# Substitutions in a minibinder against a DNA polymerase beta-like N-terminal domain

The binder covers a mostly helical surface on a DNA polymerase beta-like N-terminal domain-containing protein from Chloroflexota. An exposed phenylalanine lies on this surface, among basic side chains and loops that carry polar and acidic groups. The binder, 87 residues long, meets it mainly through its second and third helices.

Target sequence: MSNEEISSIFRELADLLIQKKENWFKIRSYRKVADEIDKLPVDLSVLSNENRLREIPGVGDAIEKKIKEILTTGKLQLIERLKSEIEEELIEKPR

Starting binder: NNYAVMKLKQIIKIVKKVIKESDGMLKTDLKGALRDTKKARDAKPKDLLRKIEDAVESFEIIINLNPMSKSILKRLKKIIKELKKLV

All structures and binding outcomes here are computational estimates, and none has been measured. Each mutant is made from the running best, initially the starting binder, and compared with it.

## p.Asp29Gly

With p.Asp29Gly, predicted affinity decreases sharply. In the binder's second helix, Asp29 packs against target Phe25 and forms a salt bridge with target Arg28. Glycine does neither, offering only a backbone hydrogen bond to target Asn23. Salt bridges appear elsewhere, but the lost side chain, perhaps together with glycine's tendency to loosen helices, seems to outweigh them.

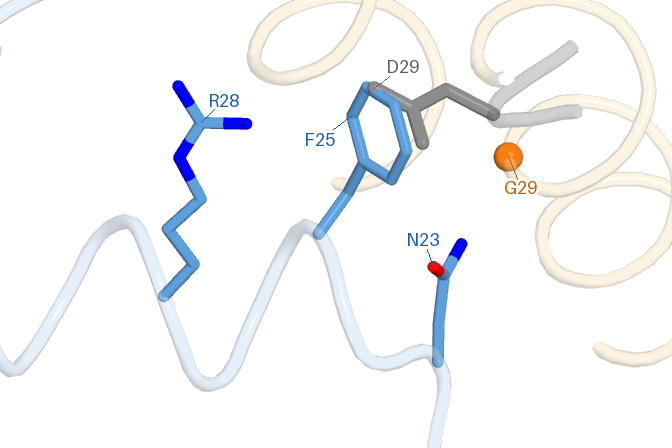
p.Asp29Gly beside target Asn23, Phe25 and Arg28, with the old side chain in gray, the new residue in orange and the target's residues in blue. Throughout, dashed lines are the polar contacts of just the one model drawn; the text counts only contacts that most of the models share.

## p.Arg50Asn

Predicted affinity increases with p.Arg50Asn. Arg50, in the third helix, bridges to target Glu85 but also presses its positive charge against target Arg81. Asparagine gives up the bridge and keeps the packing on Arg81, probably relieving repulsion. Binder Asp54 now pairs with that arginine, and binder Lys39 with target Glu22. This mutant becomes the running best.

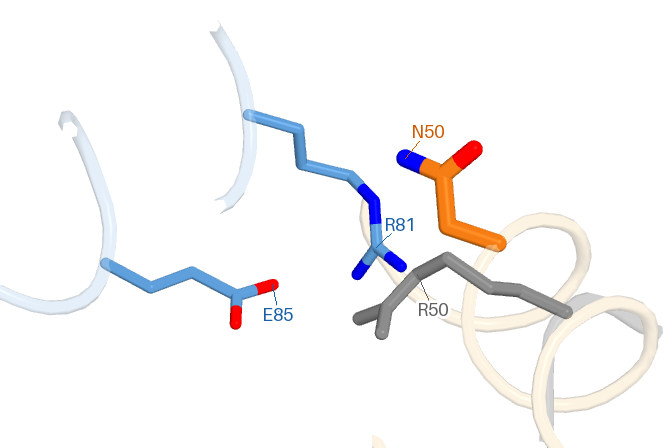
p.Arg50Asn with target Arg81 and Glu85.

## p.Lys51Gln

The p.Lys51Gln substitution leaves predicted affinity essentially unchanged. Binder Lys51 also lies near the positive charge of target Arg81, whereas glutamine makes no steady contact. Removing a like charge evidently does not always help, and the running best keeps its lysine.

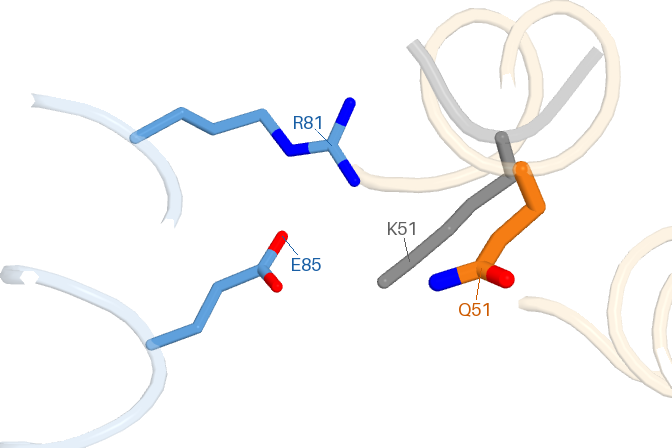
p.Lys51Gln near target Arg81 and Glu85.

## p.Asp36Ile

For p.Asp36Ile, predicted affinity stays about level. Asp36, in the second helix, hydrogen-bonds to target Asn23 and pairs with target Lys26, but sits close to the like-charged Glu22. Isoleucine exchanges all this for packing on target Phe25, while binder Arg35 loses its own bond to Asn23. The gains and losses appear to cancel, and Asp36 stays.

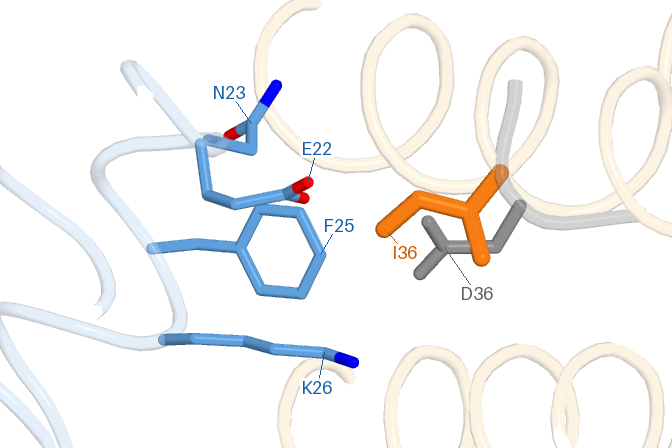
p.Asp36Ile among target Glu22, Asn23, Phe25 and Lys26.

## p.Glu57Met

Introducing p.Glu57Met decreases predicted affinity. From the third helix, Glu57 packs on target Lys26, hydrogen-bonds to Tyr30 and forms a salt bridge with Lys66. Methionine instead rests against target Leu78. That hydrophobic contact is apparently a poor exchange for a carboxylate with well-placed partners, and the substitution is dropped.

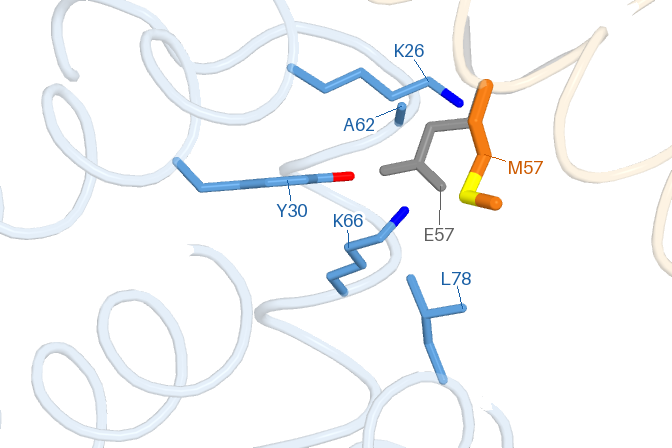
p.Glu57Met with target Lys26, Tyr30, Lys66 and Leu78.

## p.Asp54Gln

Predicted affinity also decreases with p.Asp54Gln. Asp54, a turn earlier in the same helix, makes a backbone hydrogen bond with target Lys26 and a salt bridge with target Arg81. Glutamine keeps the backbone bond, adds another hydrogen bond to Lys26 and packs on target Leu78. Being neutral, it cannot form the salt bridge, which is the likely cost.

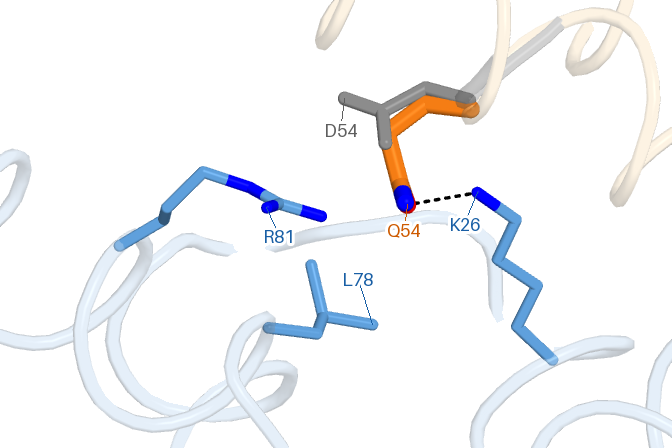
p.Asp54Gln with target Lys26, Leu78 and Arg81.

## p.Ala33Arg

A large decrease in predicted affinity follows p.Ala33Arg. Both alanine and arginine only graze target Asn23 and Phe25 from the second helix. Nearby, binder Arg35 and Asp36 lose their hydrogen bonds to Asn23, and Asp36 its bridge to target Lys26. The bulky cation may disturb its neighbours, but p.Asp36Ile sheds the same bonds harmlessly, so these losses do not fully explain the result.

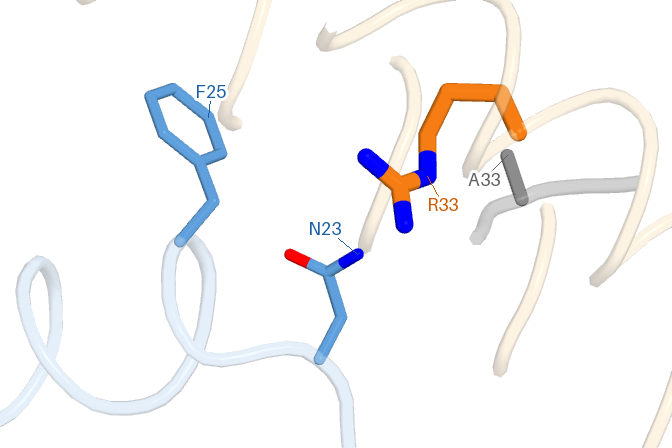
p.Ala33Arg beside target Asn23 and Phe25.

## p.Gly32Leu and p.Glu57Tyr

Together, p.Gly32Leu and p.Glu57Tyr decrease predicted affinity steeply. Leucine packs on target Asn23 and Phe25, which Gly32 hardly reaches. Tyrosine packs on target Lys26, Tyr30, Ala62 and Ile63 and hydrogen-bonds to Ser29, but the salt bridge to Lys66 is gone. Binder Asn64 also loses its bond to the backbone of target Gly58. The missing charge, the added bulk or both may be responsible, despite the wider packing.

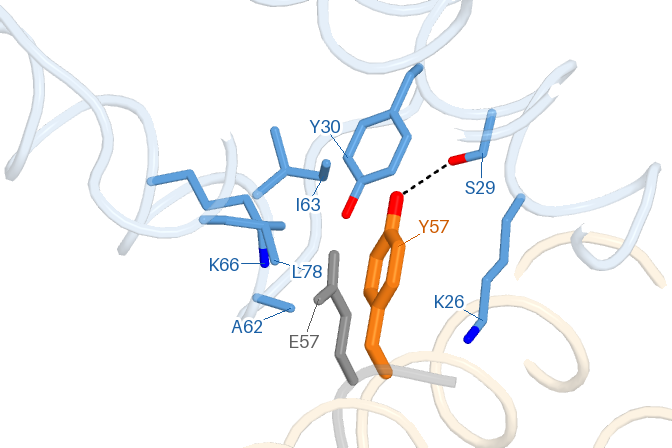
p.Glu57Tyr among target Lys26, Ser29, Tyr30, Ala62, Ile63 and Lys66.

## p.Met25Leu and p.Asp54Asn

Combining p.Met25Leu with p.Asp54Asn decreases predicted affinity. Binder Met25 packs on target Trp24, whereas leucine merely brushes target Arg28. Asparagine, nearly the same shape as Asp54, hydrogen-bonds to target Lys26 but lacks the backbone bond and the bridge to Arg81. This fits a need for negative charge at binder position 54, although the leucine may share the blame.

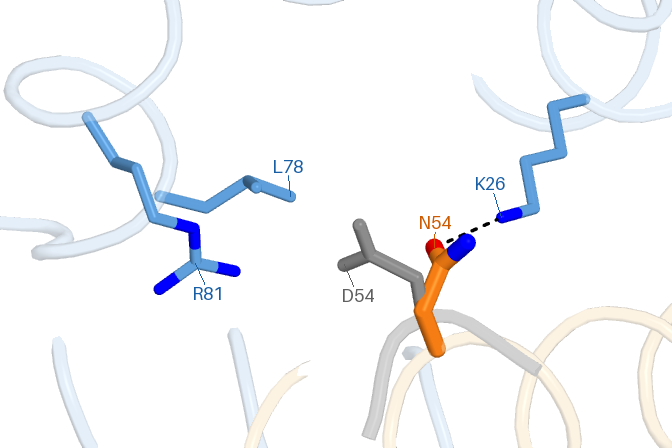
p.Asp54Asn with target Lys26, Leu78 and Arg81.

## p.Ser58Leu and p.Ile62Ala

Predicted affinity decreases drastically with p.Ser58Leu and p.Ile62Ala. In the running best, Ser58 and Ile62 both pack on target Phe25 from the third helix, and the serine hydrogen-bonds to target Lys26. The mutant has no reliably predicted binding arrangement, so its contacts cannot be read. Leucine might crowd the aromatic ring, while alanine might leave a gap beside it.

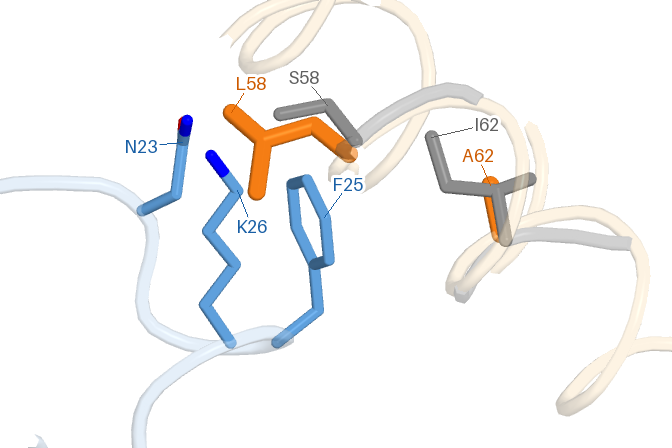
p.Ser58Leu and p.Ile62Ala laid onto the earlier design's pose, near target Asn23, Phe25 and Lys26.

## p.Ile61Asn and p.Leu65Thr

The pair p.Ile61Asn and p.Leu65Thr brings a large decrease in predicted affinity. Like Ile61, asparagine packs on target Phe25, and it adds a hydrogen bond to target Ser29. Leu65 lightly touches both residues, while threonine makes no lasting contact. Binder Asn64 loses its bond to target Gly58. Polar groups probably cover the ring less favorably than hydrocarbon does, though neither substitution is tested alone.

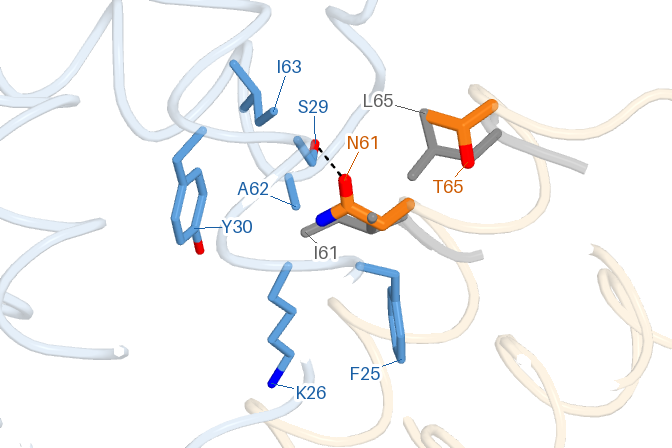
p.Ile61Asn and p.Leu65Thr with target Phe25, Ser29 and Tyr30.

## p.Asp54Thr

With p.Asp54Thr, predicted affinity decreases greatly. Threonine scarcely reaches target Lys26, losing both the backbone hydrogen bond and the salt bridge to target Arg81. New packing of binder Ile61 on target Tyr30 does not compensate. Every neutral replacement for Asp54 forfeits the bridge, and threonine may fare worst because it also lacks any hydrogen bond to Lys26.

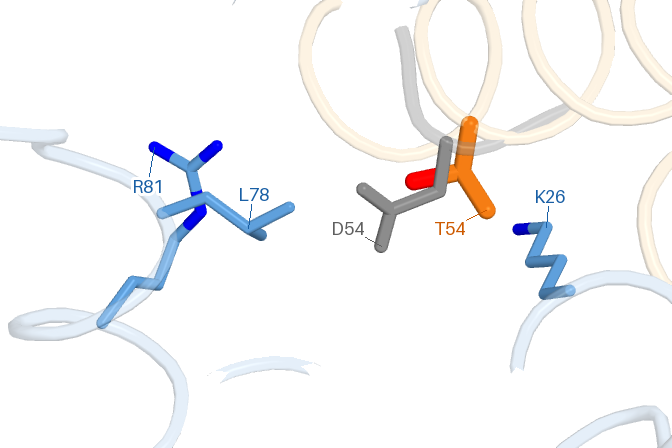
p.Asp54Thr with target Lys26, Leu78 and Arg81.

## p.Asn50Arg and p.Ser58Asp

Making p.Asn50Arg and p.Ser58Asp together decreases predicted affinity. The restored arginine again faces target Arg81, now without a bridge to Glu85. Asp58 keeps the serine's packing on target Phe25 and forms a salt bridge with Lys26, but binder Asp36 and Asp54 lose their bonds to that lysine. Since Arg50 is already known to fare worse than Asn50, the aspartate's own effect remains uncertain.

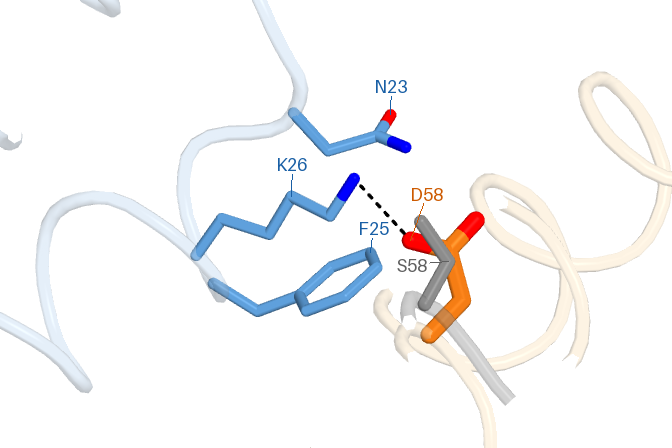
p.Ser58Asp with target Asn23, Phe25 and Lys26.

## p.Asp29Asn and p.Lys39Met

Predicted affinity decreases sharply for p.Asp29Asn with p.Lys39Met, and the binder adopts a different pose. Asp29 packs on target Phe25 in the running best, whereas asparagine hydrogen-bonds to the backbone of target Trp24. Lys39 pairs with target Glu22, whereas methionine finds no steady partner. Either charge may help to position the second helix.

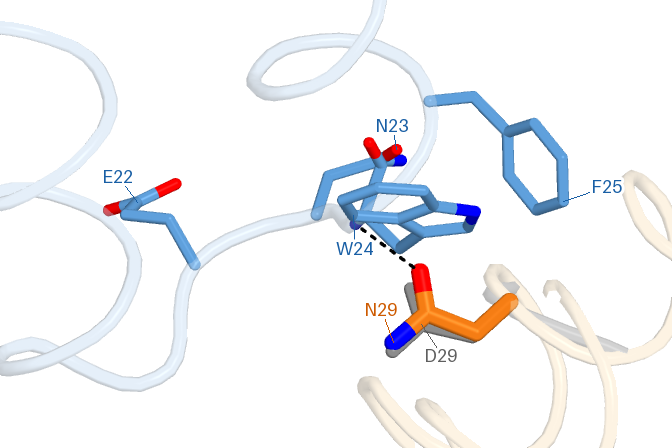
p.Asp29Asn near target Glu22, Asn23, Trp24 and Phe25, with the old binder laid onto the new pose.

## p.Lys51Arg and p.Ser58Gln

A steep decrease in predicted affinity accompanies p.Lys51Arg and p.Ser58Gln. Arg51 gains a salt bridge to target Glu85 while remaining near target Arg81. Gln58 still packs on target Phe25 but lacks the serine's hydrogen bond to Lys26, and binder Asp36, Lys39 and Asp54 each lose a polar contact. A longer side chain at binder position 58 may push the surfaces apart, though the arginine could contribute.

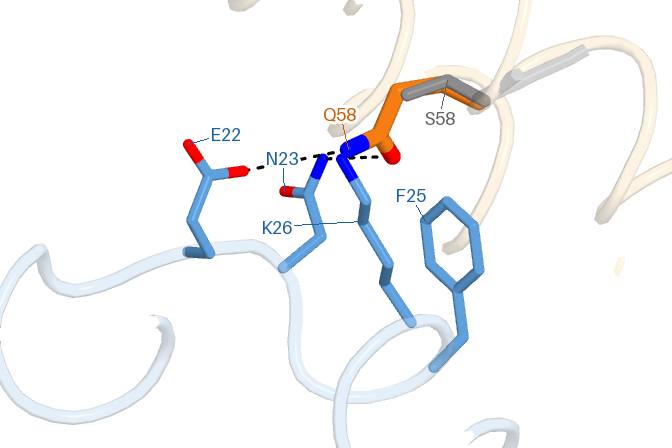
p.Ser58Gln with target Glu22, Asn23, Phe25 and Lys26.

## p.Glu57Lys

On its own, p.Glu57Lys decreases predicted affinity drastically, and no dependable pose emerges. Glu57 lies against target Lys26, bonded to Tyr30 and Lys66. Reversing its charge would put a cation between two lysines, plausibly turning attraction into repulsion. The running best still carries only p.Arg50Asn.

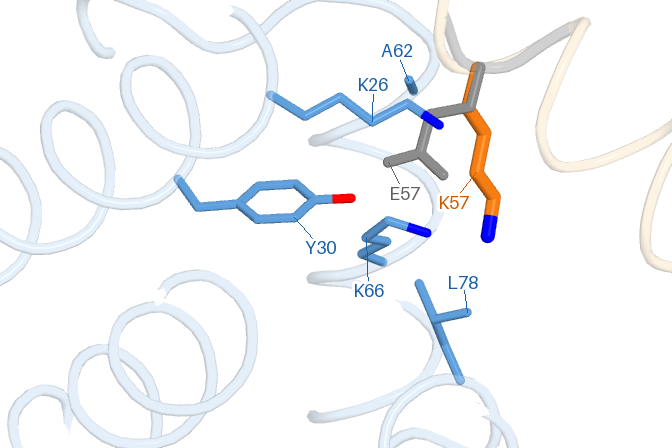
p.Glu57Lys laid onto the earlier design's pose, near target Lys26, Tyr30 and Lys66.

## p.Glu57Asp and p.Glu60Gln

With p.Glu57Asp and p.Glu60Gln, predicted affinity increases. The shorter Asp57 gives up the glutamate's contacts with target Lys26 and Tyr30, but keeps the bridge to Lys66 and packs on target Ala62. Glu60, also in the third helix, hydrogen-bonds to the backbone of target Ala62 but sits against the like-charged Asp61. Glutamine loses that bond and packs on both residues, presumably without the repulsion. Binder Ile61 gains packing on target Tyr30 and Ala62. The credit belongs to the pair, and both substitutions are kept.

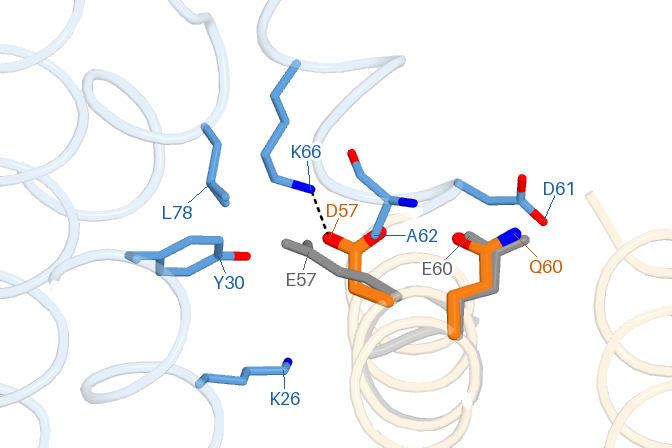
p.Glu57Asp and p.Glu60Gln with target Lys26, Tyr30, Asp61, Ala62 and Lys66.

## p.Arg50Asn, p.Glu57Asp and p.Glu60Gln combined

The best design overall carries these three substitutions. Its predicted affinity is far higher than that of the starting binder, and its interface is modelled with confidence.

Final binder: NNYAVMKLKQIIKIVKKVIKESDGMLKTDLKGALRDTKKARDAKPKDLLNKIEDAVDSFQIIINLNPMSKSILKRLKKIIKELKKLV

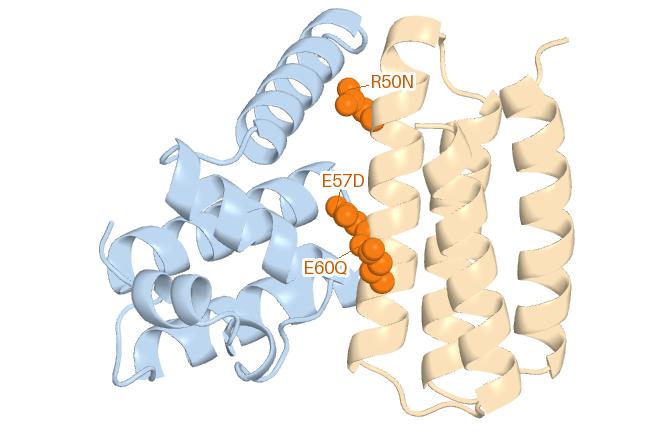
The whole final complex, with the target in pale blue, the binder in pale orange and the side chains that differ from the start as orange spheres.

## What the target wants from a binder

The predictions favor close packing around target Phe25, supplied by binder Asp29, Ser58, Ile61 and Ile62. They suggest keeping hydrophobic side chains at binder positions 61 and 62 and small ones at 32, 33 and 58, although most of this evidence comes from paired substitutions. Asp29, which can also pair with target Arg28, is favored over glycine.

Around this centre, the predictions favor acidic residues at binder position 54, facing target Arg81, and at 57, facing target Lys66. Neutral amides suit positions 50 and 60, where the starting charges match those of target Arg81 and Asp61, though Gln60 is tested only alongside Asp57. Binder positions 36 and 51 tolerate the replacements tried.

The changes to avoid, on these predictions, are neutralizing binder Asp54 or Asp57, placing positive charge at 33, 50 or 57, and adding bulk or stripping away hydrophobic cover beside target Phe25. Extra packing elsewhere does not appear to repay the loss of the salt bridges to target Arg81 and Lys66.